Side-chain changes in a minibinder against a parabasalid AP complex sigma subunit

The starting design is a 90-residue helical minibinder that lays its second and third helices against the sigma subunit of an AP complex from Parabasalia. All structures and outcomes here are computed predictions, not measurements from an assay.

Target sequence: MIYGFFVINENGDIRLARAYVEMSQETRNRLAHEVFRMVSTRASNLCNILPGDGITSYEFQRKVSIVYRAYASLFVITVVDECENPLAMLDIIHTFVEVLNGCFKDVSEVQLAFNPDKALQVLDSLINGGLIFETQTDVALSRLAEENAQDKRFGIKMNIPAK

Starting design: GITPELMREFLKLAIKYLENQDPDDFMVRTDLKDNRMMLAILEAGDDDEDADELQQQAAQHAYVMARVALRRGEDEDLLKVARKLLEAAQ

Predicted starting complex, target first:
């Protein structure tokens, strides 16, 4: 199970945050900042999978790991239990950024900061209830394009490219 | 398991493929940078006190890139090595 999915810039500003286990928004933000500090000081050549045993912001019922990747000034950070394959998590993180790249003109912290609902829509196209349900970038992009075609009737402004 | 030789073979093909893609695409730039970094780590090799962790990092990266290659249906030579890499990961 995926417990948390965070996108955080190099300054520690949260650009996207989802918790898939029950916690307050305050606790979620403390968790996001804690895992950012654990990953942001690591050398770029170190392993992108680390134990979550040092996490103090939330009491997990199972052993957790932190799986992350850096993309320019952005860190994409996940907290997962032992039921998740860490390599599959690295792959879904990369797929998430691929889908972002298809949805935004420029994958940047500025675009995420101004379009948080669009960024969450991308995440929700891949993960529901802490479970991965989509792994194909093209399928996720097609689904998002269909959803936003309907939303244009209500004046919603999304820059999701048509395939 | 995934060997350094297999990783180097895959990364060299992935770099050649990406060098012929749109250089203004964010994913092309990011993947090209990361592939070059991992290849340089593998070629520098063997004398670092963290050599085992560096090889594990390169193997994790190469696994992800091999799955990307299969999803996109890229170059045929790249796909063949990507399949070998993913089979070796099992």
């Amino acid at each position: 199970m995926i417990y948390g999915f965070f996108v955080i810039n190099e300054n520690g500003d949260i650009r996207l945050a989802r918790a898939y286990v029950e916690m307050s928004q305050e606790t979620r933000n403390r968790l996001a900042h804690e895992v950012f500090r654990m990953v942001s000081t690591r050398a770029s050549n170190l392993c992108n999978i680390l134990p979550g045993d040092g996490i103090t912001s939330y009491e997990f019922q199972r052993k957790v790991s932190i799986v992350y990747r850096a993309y320019a000034s952005l860190f994409v950070i996940t907290v997962v239990d032992e039921c998740e394959n860490p390599l599959a998590m690295l792959d879904i993180i990369h797929t998430f950024v691929e889908v972002l790249n298809g949805c935004f003109k420029d994958v940047s912290e500025v675009q995420l900061a101004f379009n948080p609902d669009k960024a969450l829509q991308v995440l929700d196209s891949l993960i529901n209830g802490g479970l991965i349900f989509e792994t194909q970038t093209d399928v996720a992009l097609s689904r998002l394009a269909e959803e936003n075609a309907q939303d244009k009737r209500f004046g919603i402004k999304m820059n999701i490219p048509a395939k | 398991g995934i060997t350094p030789e297999l990783m180097r073979e895959f990364l060299k093909l992935a770099i050649k493929y990406l060098e012929n893609q749109d250089p203004d695409d964010f994913m092309v730039r990011t993947d090209l940078k990361d592939n070059r970094m991992m290849l340089a780590i593998l070629e520098a090799g063997d004398d670092d006190e963290d050599a085992d962790e560096l090889q594990q990092q390169a193997a994790q990266h190469a696994y992800v890139m091999a799955r990307v290659a299969l999803r996109r249906g890229e170059d045929e030579d790249l796909l063949k090595v990507a399949r070998k890499l993913l089979e070796a990961a099992q």

From the binder's second helix, Phe26 rests against the target's Tyr71, Ala72, Val97 and Val107, while Met27 and Asp31 meet the target helix bearing His94. The binder's third helix runs from Gln57, beside the target loop around Asn45, past Tyr63 and Val64 to Arg67 and Arg71, both of which form salt bridges with the target's Asp91. Each mutant is compared with the reference, meaning the best design so far, initially the starting one.

M27F, in the second helix, is predicted to diminish binding sharply. The binder's Met27 lies across the target's His94, Val97, Glu98 and Asn101, whereas the mutant cannot be placed on the target with confidence. Both side chains are hydrophobic, so shape is the likely difficulty: methionine can bend along a helix surface in a way that a rigid ring cannot.

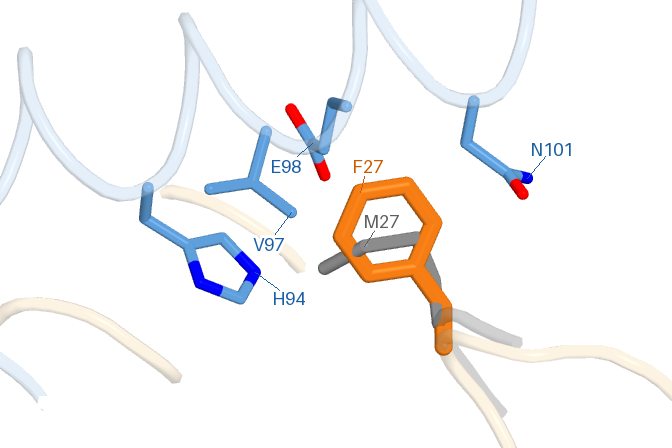
M27F beside the target's His94, Val97, Glu98 and Asn101, with the old side chain gray, the new one orange and target residues blue. These views use one predicted model apiece and draw its polar contacts as dashes; the text goes by what most predictions agree on, which may be fewer bonds.

D31S, a turn further along, scores far below the reference. The binder's Asp31 hydrogen-bonds to the target's His94, and with serine the model finds no reliable binding arrangement. The shorter, uncharged side chain may lack the reach or the charge that this site needs.

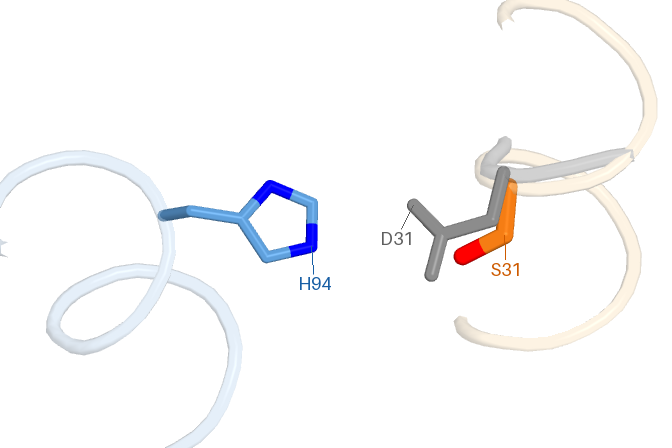
D31S, overlaid on the reference pose, with the target's His94.

With R71M, in the third helix, the modelled interface deteriorates markedly. The binder's Arg71 forms salt bridges with the target's Asp91 and Glu98 and hydrogen-bonds to Thr95; methionine only lies against the target's Gln136. The binder's Asp31 also ends up near the like-charged target Glu98. A long side chain without positive charge appears insufficient for this acidic patch.

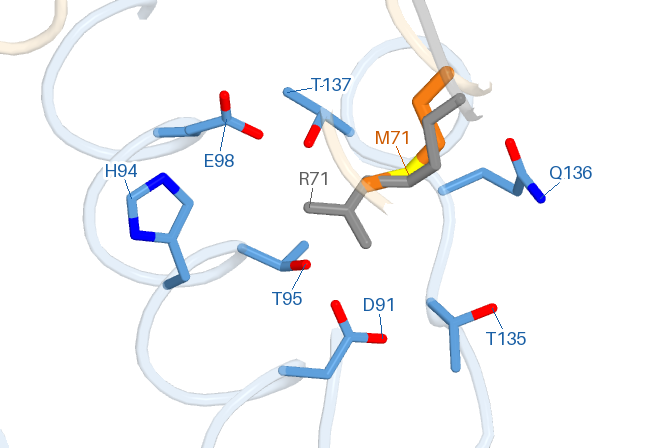
R71M with the target's Asp91, Thr95, Glu98 and Gln136.

D34N, in the second helix, ranks about level with the reference and is not retained. The salt bridge from the binder's Asp34 to the target's Arg69 gives way to a hydrogen bond with the backbone of Ala70. Among other shifts, the binder's Phe26 and Thr30 gain backbone hydrogen bonds, while Met27 and Asp31 lose contact with the target's His94. These exchanges may balance out, and they suggest that a missing His94 bond is not the whole explanation for D31S.

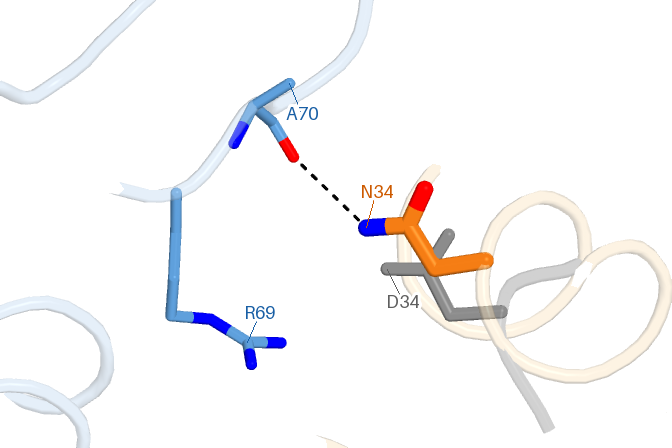
D34N with the target's Arg69 and Ala70.

R71A is predicted to be very harmful. Alanine makes no lasting contact with the target, giving up the arginine's links to the target's Asp91, Thr95 and Glu98. Since both long and short neutral replacements fare badly, the charged, hydrogen-bonding tip of arginine is probably what matters.

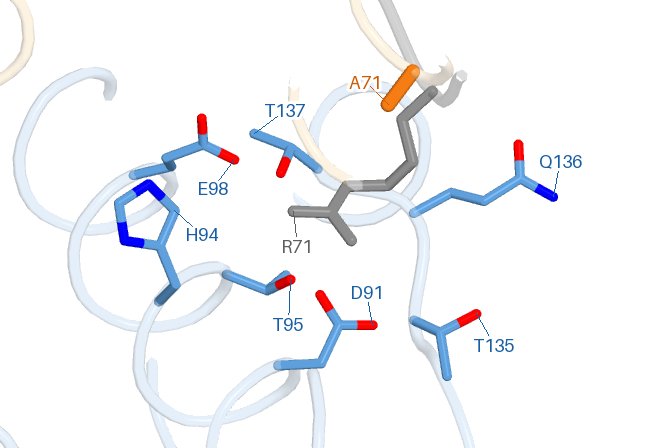
R71A with the target's Asp91, Thr95 and Glu98.

T30H, in the second helix, is predicted to boost binding and becomes the reference. Threonine only packs against the target's Tyr71; histidine keeps that contact and adds a hydrogen bond to the backbone of the target's Ala70. The binder's Phe26 loses touch with the target's Val97, but a ring that can both pack and bond to a strand backbone plausibly outweighs this.

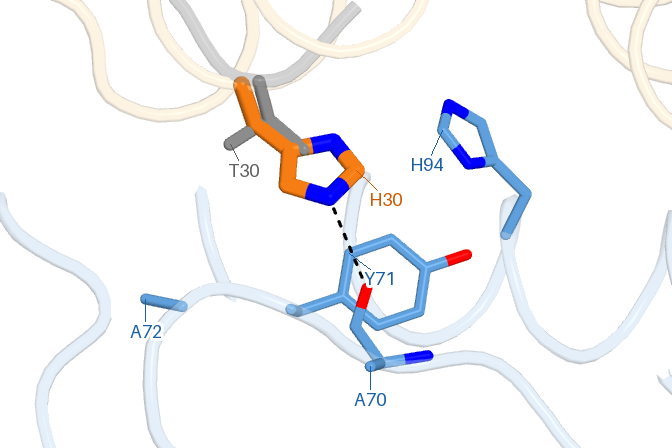
T30H with the target's Ala70, Tyr71 and Ala72.

H30F ranks much worse than this new reference. Phenylalanine still meets the target's Tyr71 but has no ring nitrogen to bond with Ala70. The binder's Phe26 leaves the target's Ala72, and new links from the Phe26 backbone to the target's Asp106 and from the binder's Arg72 to the target's Glu98 do not compensate. Histidine's advantage therefore seems to lie in its polarity and fit more than in simply having a ring.

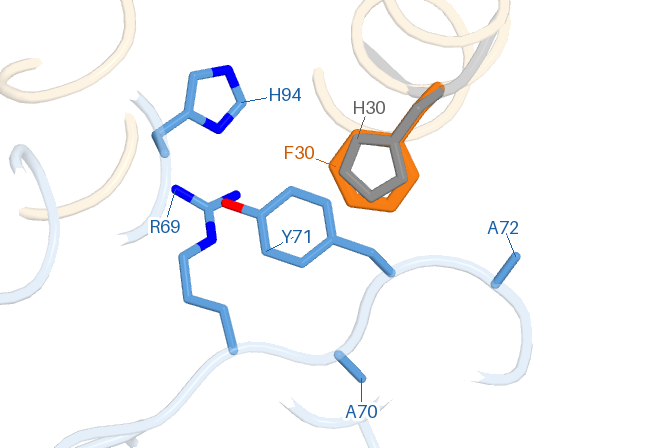
H30F with the target's Ala70, Tyr71 and Ala72.

Q57N, in the third helix, is predicted to be neutral, and glutamine stays. In the reference, the binder's Gln57 hydrogen-bonds to the backbone of the target's Ser44 and Leu46 and packs against Asn45 and Leu46. Asparagine bonds to the backbone of Asn45 and Leu46 and packs against Leu46 and Cys47. This target loop apparently accommodates an amide of either length.

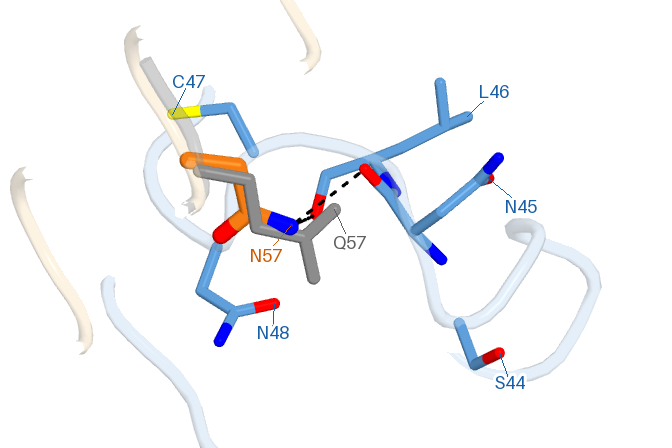
Q57N with the target loop from Ser44 to Asn48.

Q57L scores far below the reference. In place of the glutamine's hydrogen bonds to the target loop, there is no dependable model of the complex at all. Leucine is similar in size but cannot bond through its side chain, so the comparison with asparagine suggests that the loop's backbone needs a polar partner.

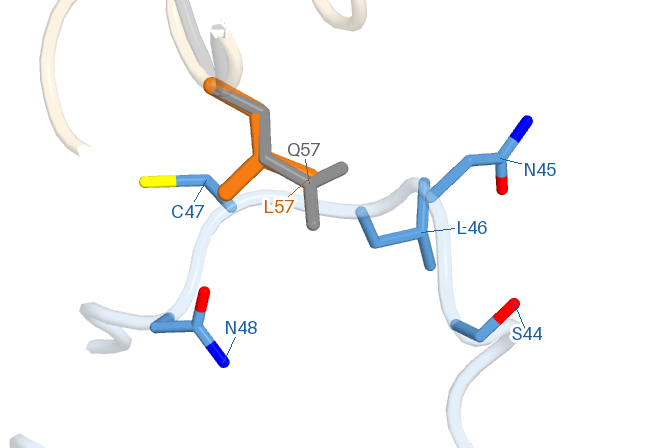
Q57L, overlaid on the reference pose, with the target loop from Ser44 to Asn48.

V68Y, also in the third helix, is predicted to diminish binding greatly. The binder's Val68 touches only the target's His94, whereas tyrosine spreads over His94, Thr95 and Glu98 and hydrogen-bonds to Thr95. However, the binder's Arg71 loses its salt bridge to the target's Glu98, and Phe26 loses the target's Ala72. The large ring probably gains its own contacts at the expense of more valuable ones.

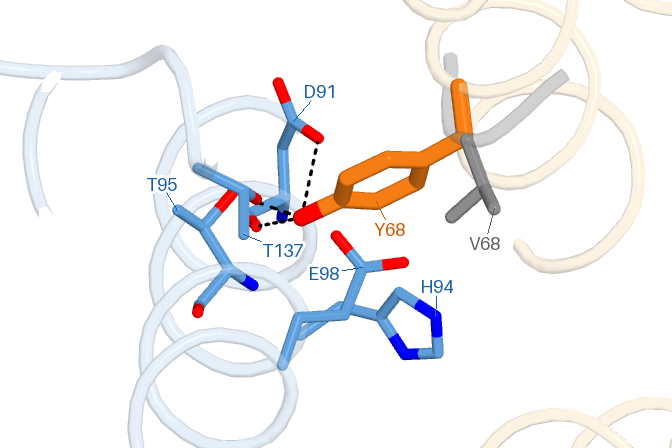
V68Y with the target's His94, Thr95 and Glu98.

With V68A the modelled interface improves, and the reference now carries T30H+V68A. Alanine only grazes the target's His94 and Glu98, but the binder's Arg71 gains packing against the target's Thr95. The binder's Asp34 loses its salt bridge to the target's Arg69, and Val64 its contact with the target's Asp91. Removing bulk may let the helix settle in a way that suits Arg71.

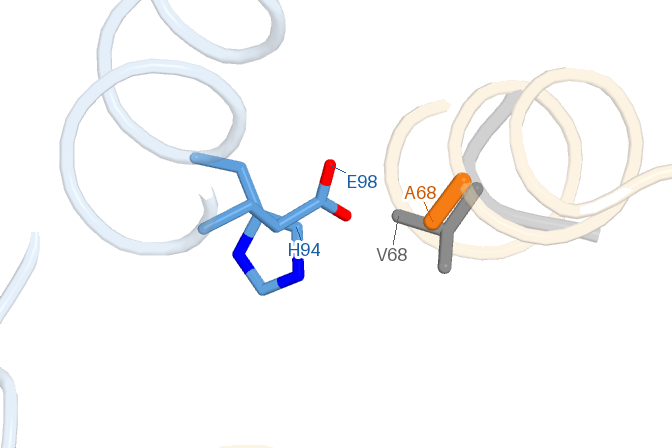
V68A with the target's His94 and Glu98.

A40E, in the second helix, is predicted to be harmless but brings no gain and is not kept. Neither alanine nor glutamate makes a persistent contact with the target, so the added charge presumably lies outside the interface.

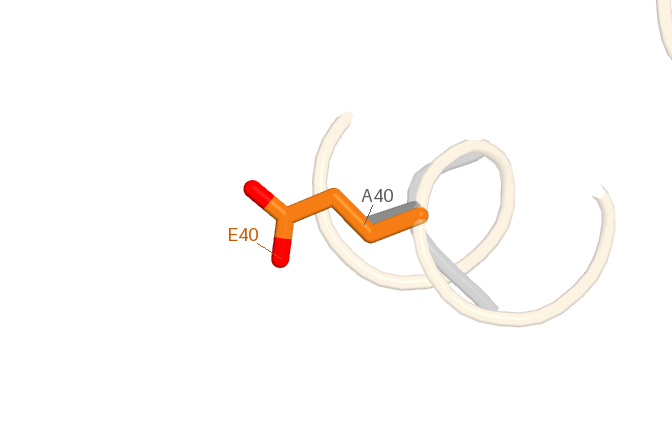
A40E, with no target residue near enough to be drawn.

Q60E, in the third helix, scores about the same as the reference, which keeps glutamine. The binder's Gln60 rests on the target's Leu87; glutamate also reaches Cys47 and Leu90 and hydrogen-bonds to the backbone of Asn48. The extra contacts bring no predicted advantage, perhaps because partly burying a charge offsets them.

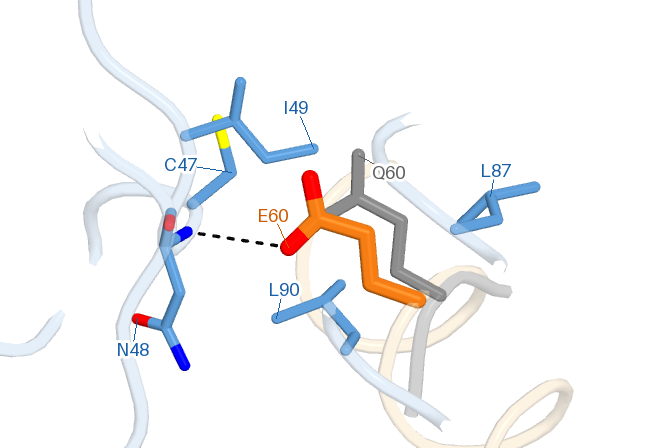
Q60E with the target's Cys47, Asn48, Leu87 and Leu90.

K84R, in the fourth helix, leaves predicted binding essentially unchanged, and lysine remains. The change preserves positive charge at a position where neither side chain engages the target.

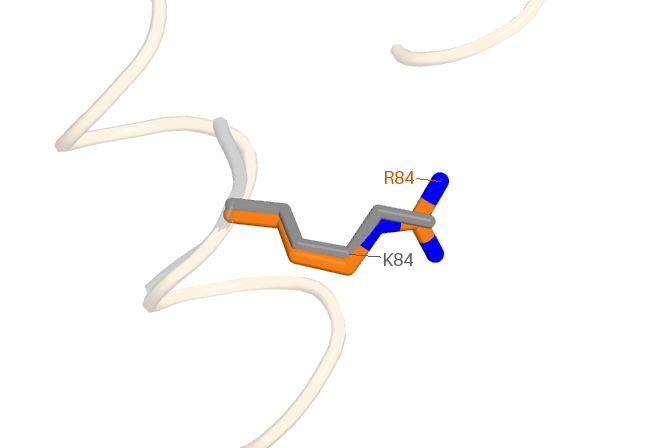
K84R, with no target residue in range to be drawn.

Y63V, in the third helix, ranks far worse than the reference. The binder's Tyr63 leans on the target's Leu87, a contact that the shorter valine does not maintain. The binder's Arg71 also stops packing against the target's Thr95, although Asp34 regains the target's Arg69 and Gln57 gains packing against the target's Leu46. The tyrosine ring likely covers a useful hydrophobic spot, and valine's weaker preference for helices may add to the cost.

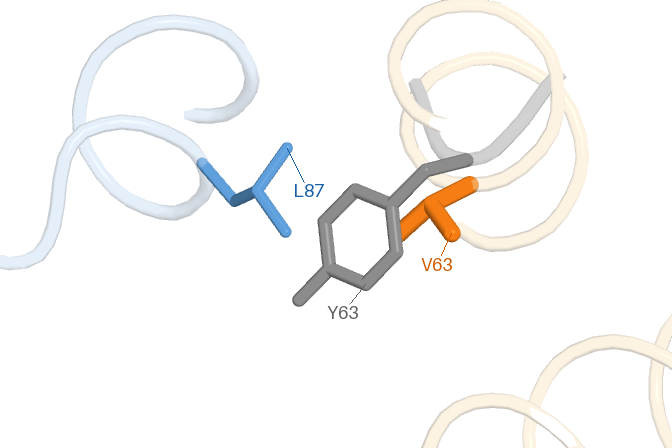
Y63V with the target's Leu87.

A68L is predicted to be strongly harmful. Leucine presses on the target's His94, which alanine hardly reaches, but the binder's Val64, Arg67 and Arg71 lose packing against the target's His94, Asp91 and Thr95, respectively. The binder's Asp31 also approaches the like-charged target Glu98. Restored contacts from the binder's Asp34 and Leu54 to the target's Arg69 and Asn45 do not make up for this. As with tyrosine, bulk here seems to displace neighbouring side chains.

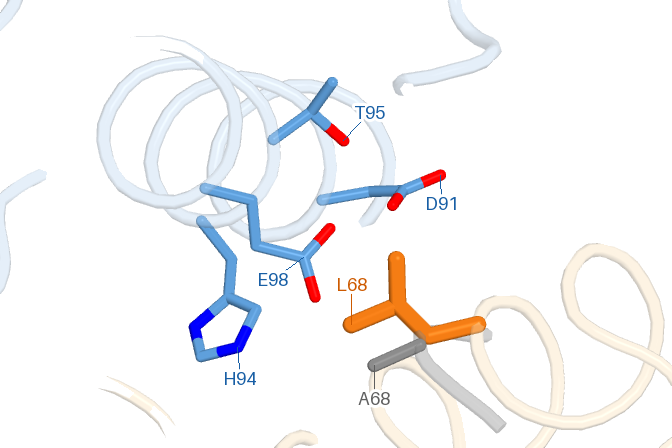
A68L with the target's Asp91, His94, Thr95 and Glu98.

D52P, in the third helix, ranks alongside the reference and is not adopted. Neither residue has a stable contact with the target. Proline often disrupts helices, but this position is near the helix's beginning, where it tends to be better tolerated.

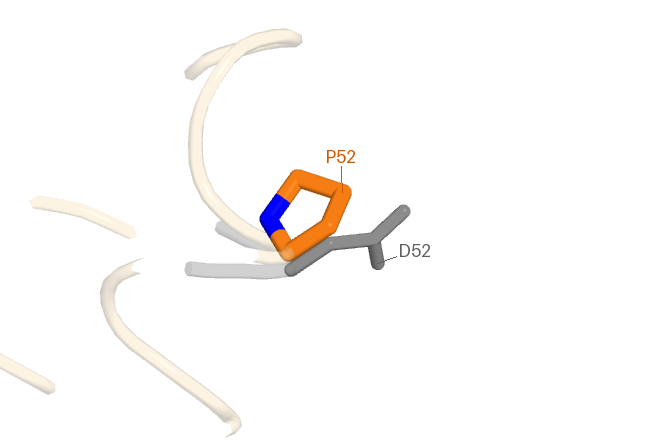
D52P, with no target residue close enough to be drawn.

The best design overall is T30H+V68A. It ranks far better than the starting design, and its interface is predicted with confidence.

Final design: GITPELMREFLKLAIKYLENQDPDDFMVRHDLKDNRMMLAILEAGDDDEDADELQQQAAQHAYVMARAALRRGEDEDLLKVARKLLEAAQ

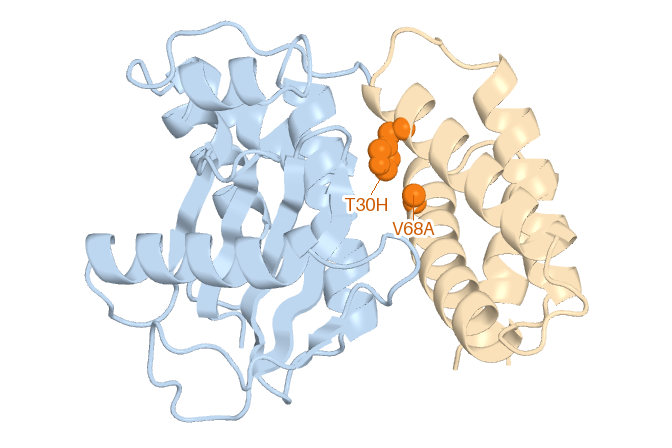
The final complex, with the target pale blue, the binder pale orange and the side chains that differ from the start as orange spheres.

For this target, the predictions favor a binder that meets the helix from Leu87 to Asn101 with well-fitted packing and complementary charge. They favor arginine at binder position 71, bridging the target's Asp91 and Glu98, flexible methionine at 27, aspartate at 31 beside the target's His94, and a large side chain such as tyrosine at 63 over the target's Leu87. Where the target offers backbone, polar partners are preferred: histidine at 30 for the target's Ala70, and an amide at 57 for the loop around the target's Asn45. Position 68 does best when small. The binder's Asp25, Phe26, Val64 and Arg67 also contribute contacts, though their own preferences are untested, while positions 34, 40, 52, 60 and 84 tolerate the changes tried.

The predictions argue against bulk at 68, a rigid ring at 27, purely hydrophobic side chains at 30 or 57, shortening at 31 or 63, and loss of the positive charge at 71. A side chain that touches more of the target is not necessarily better, particularly when its neighbours lose their own contacts in exchange.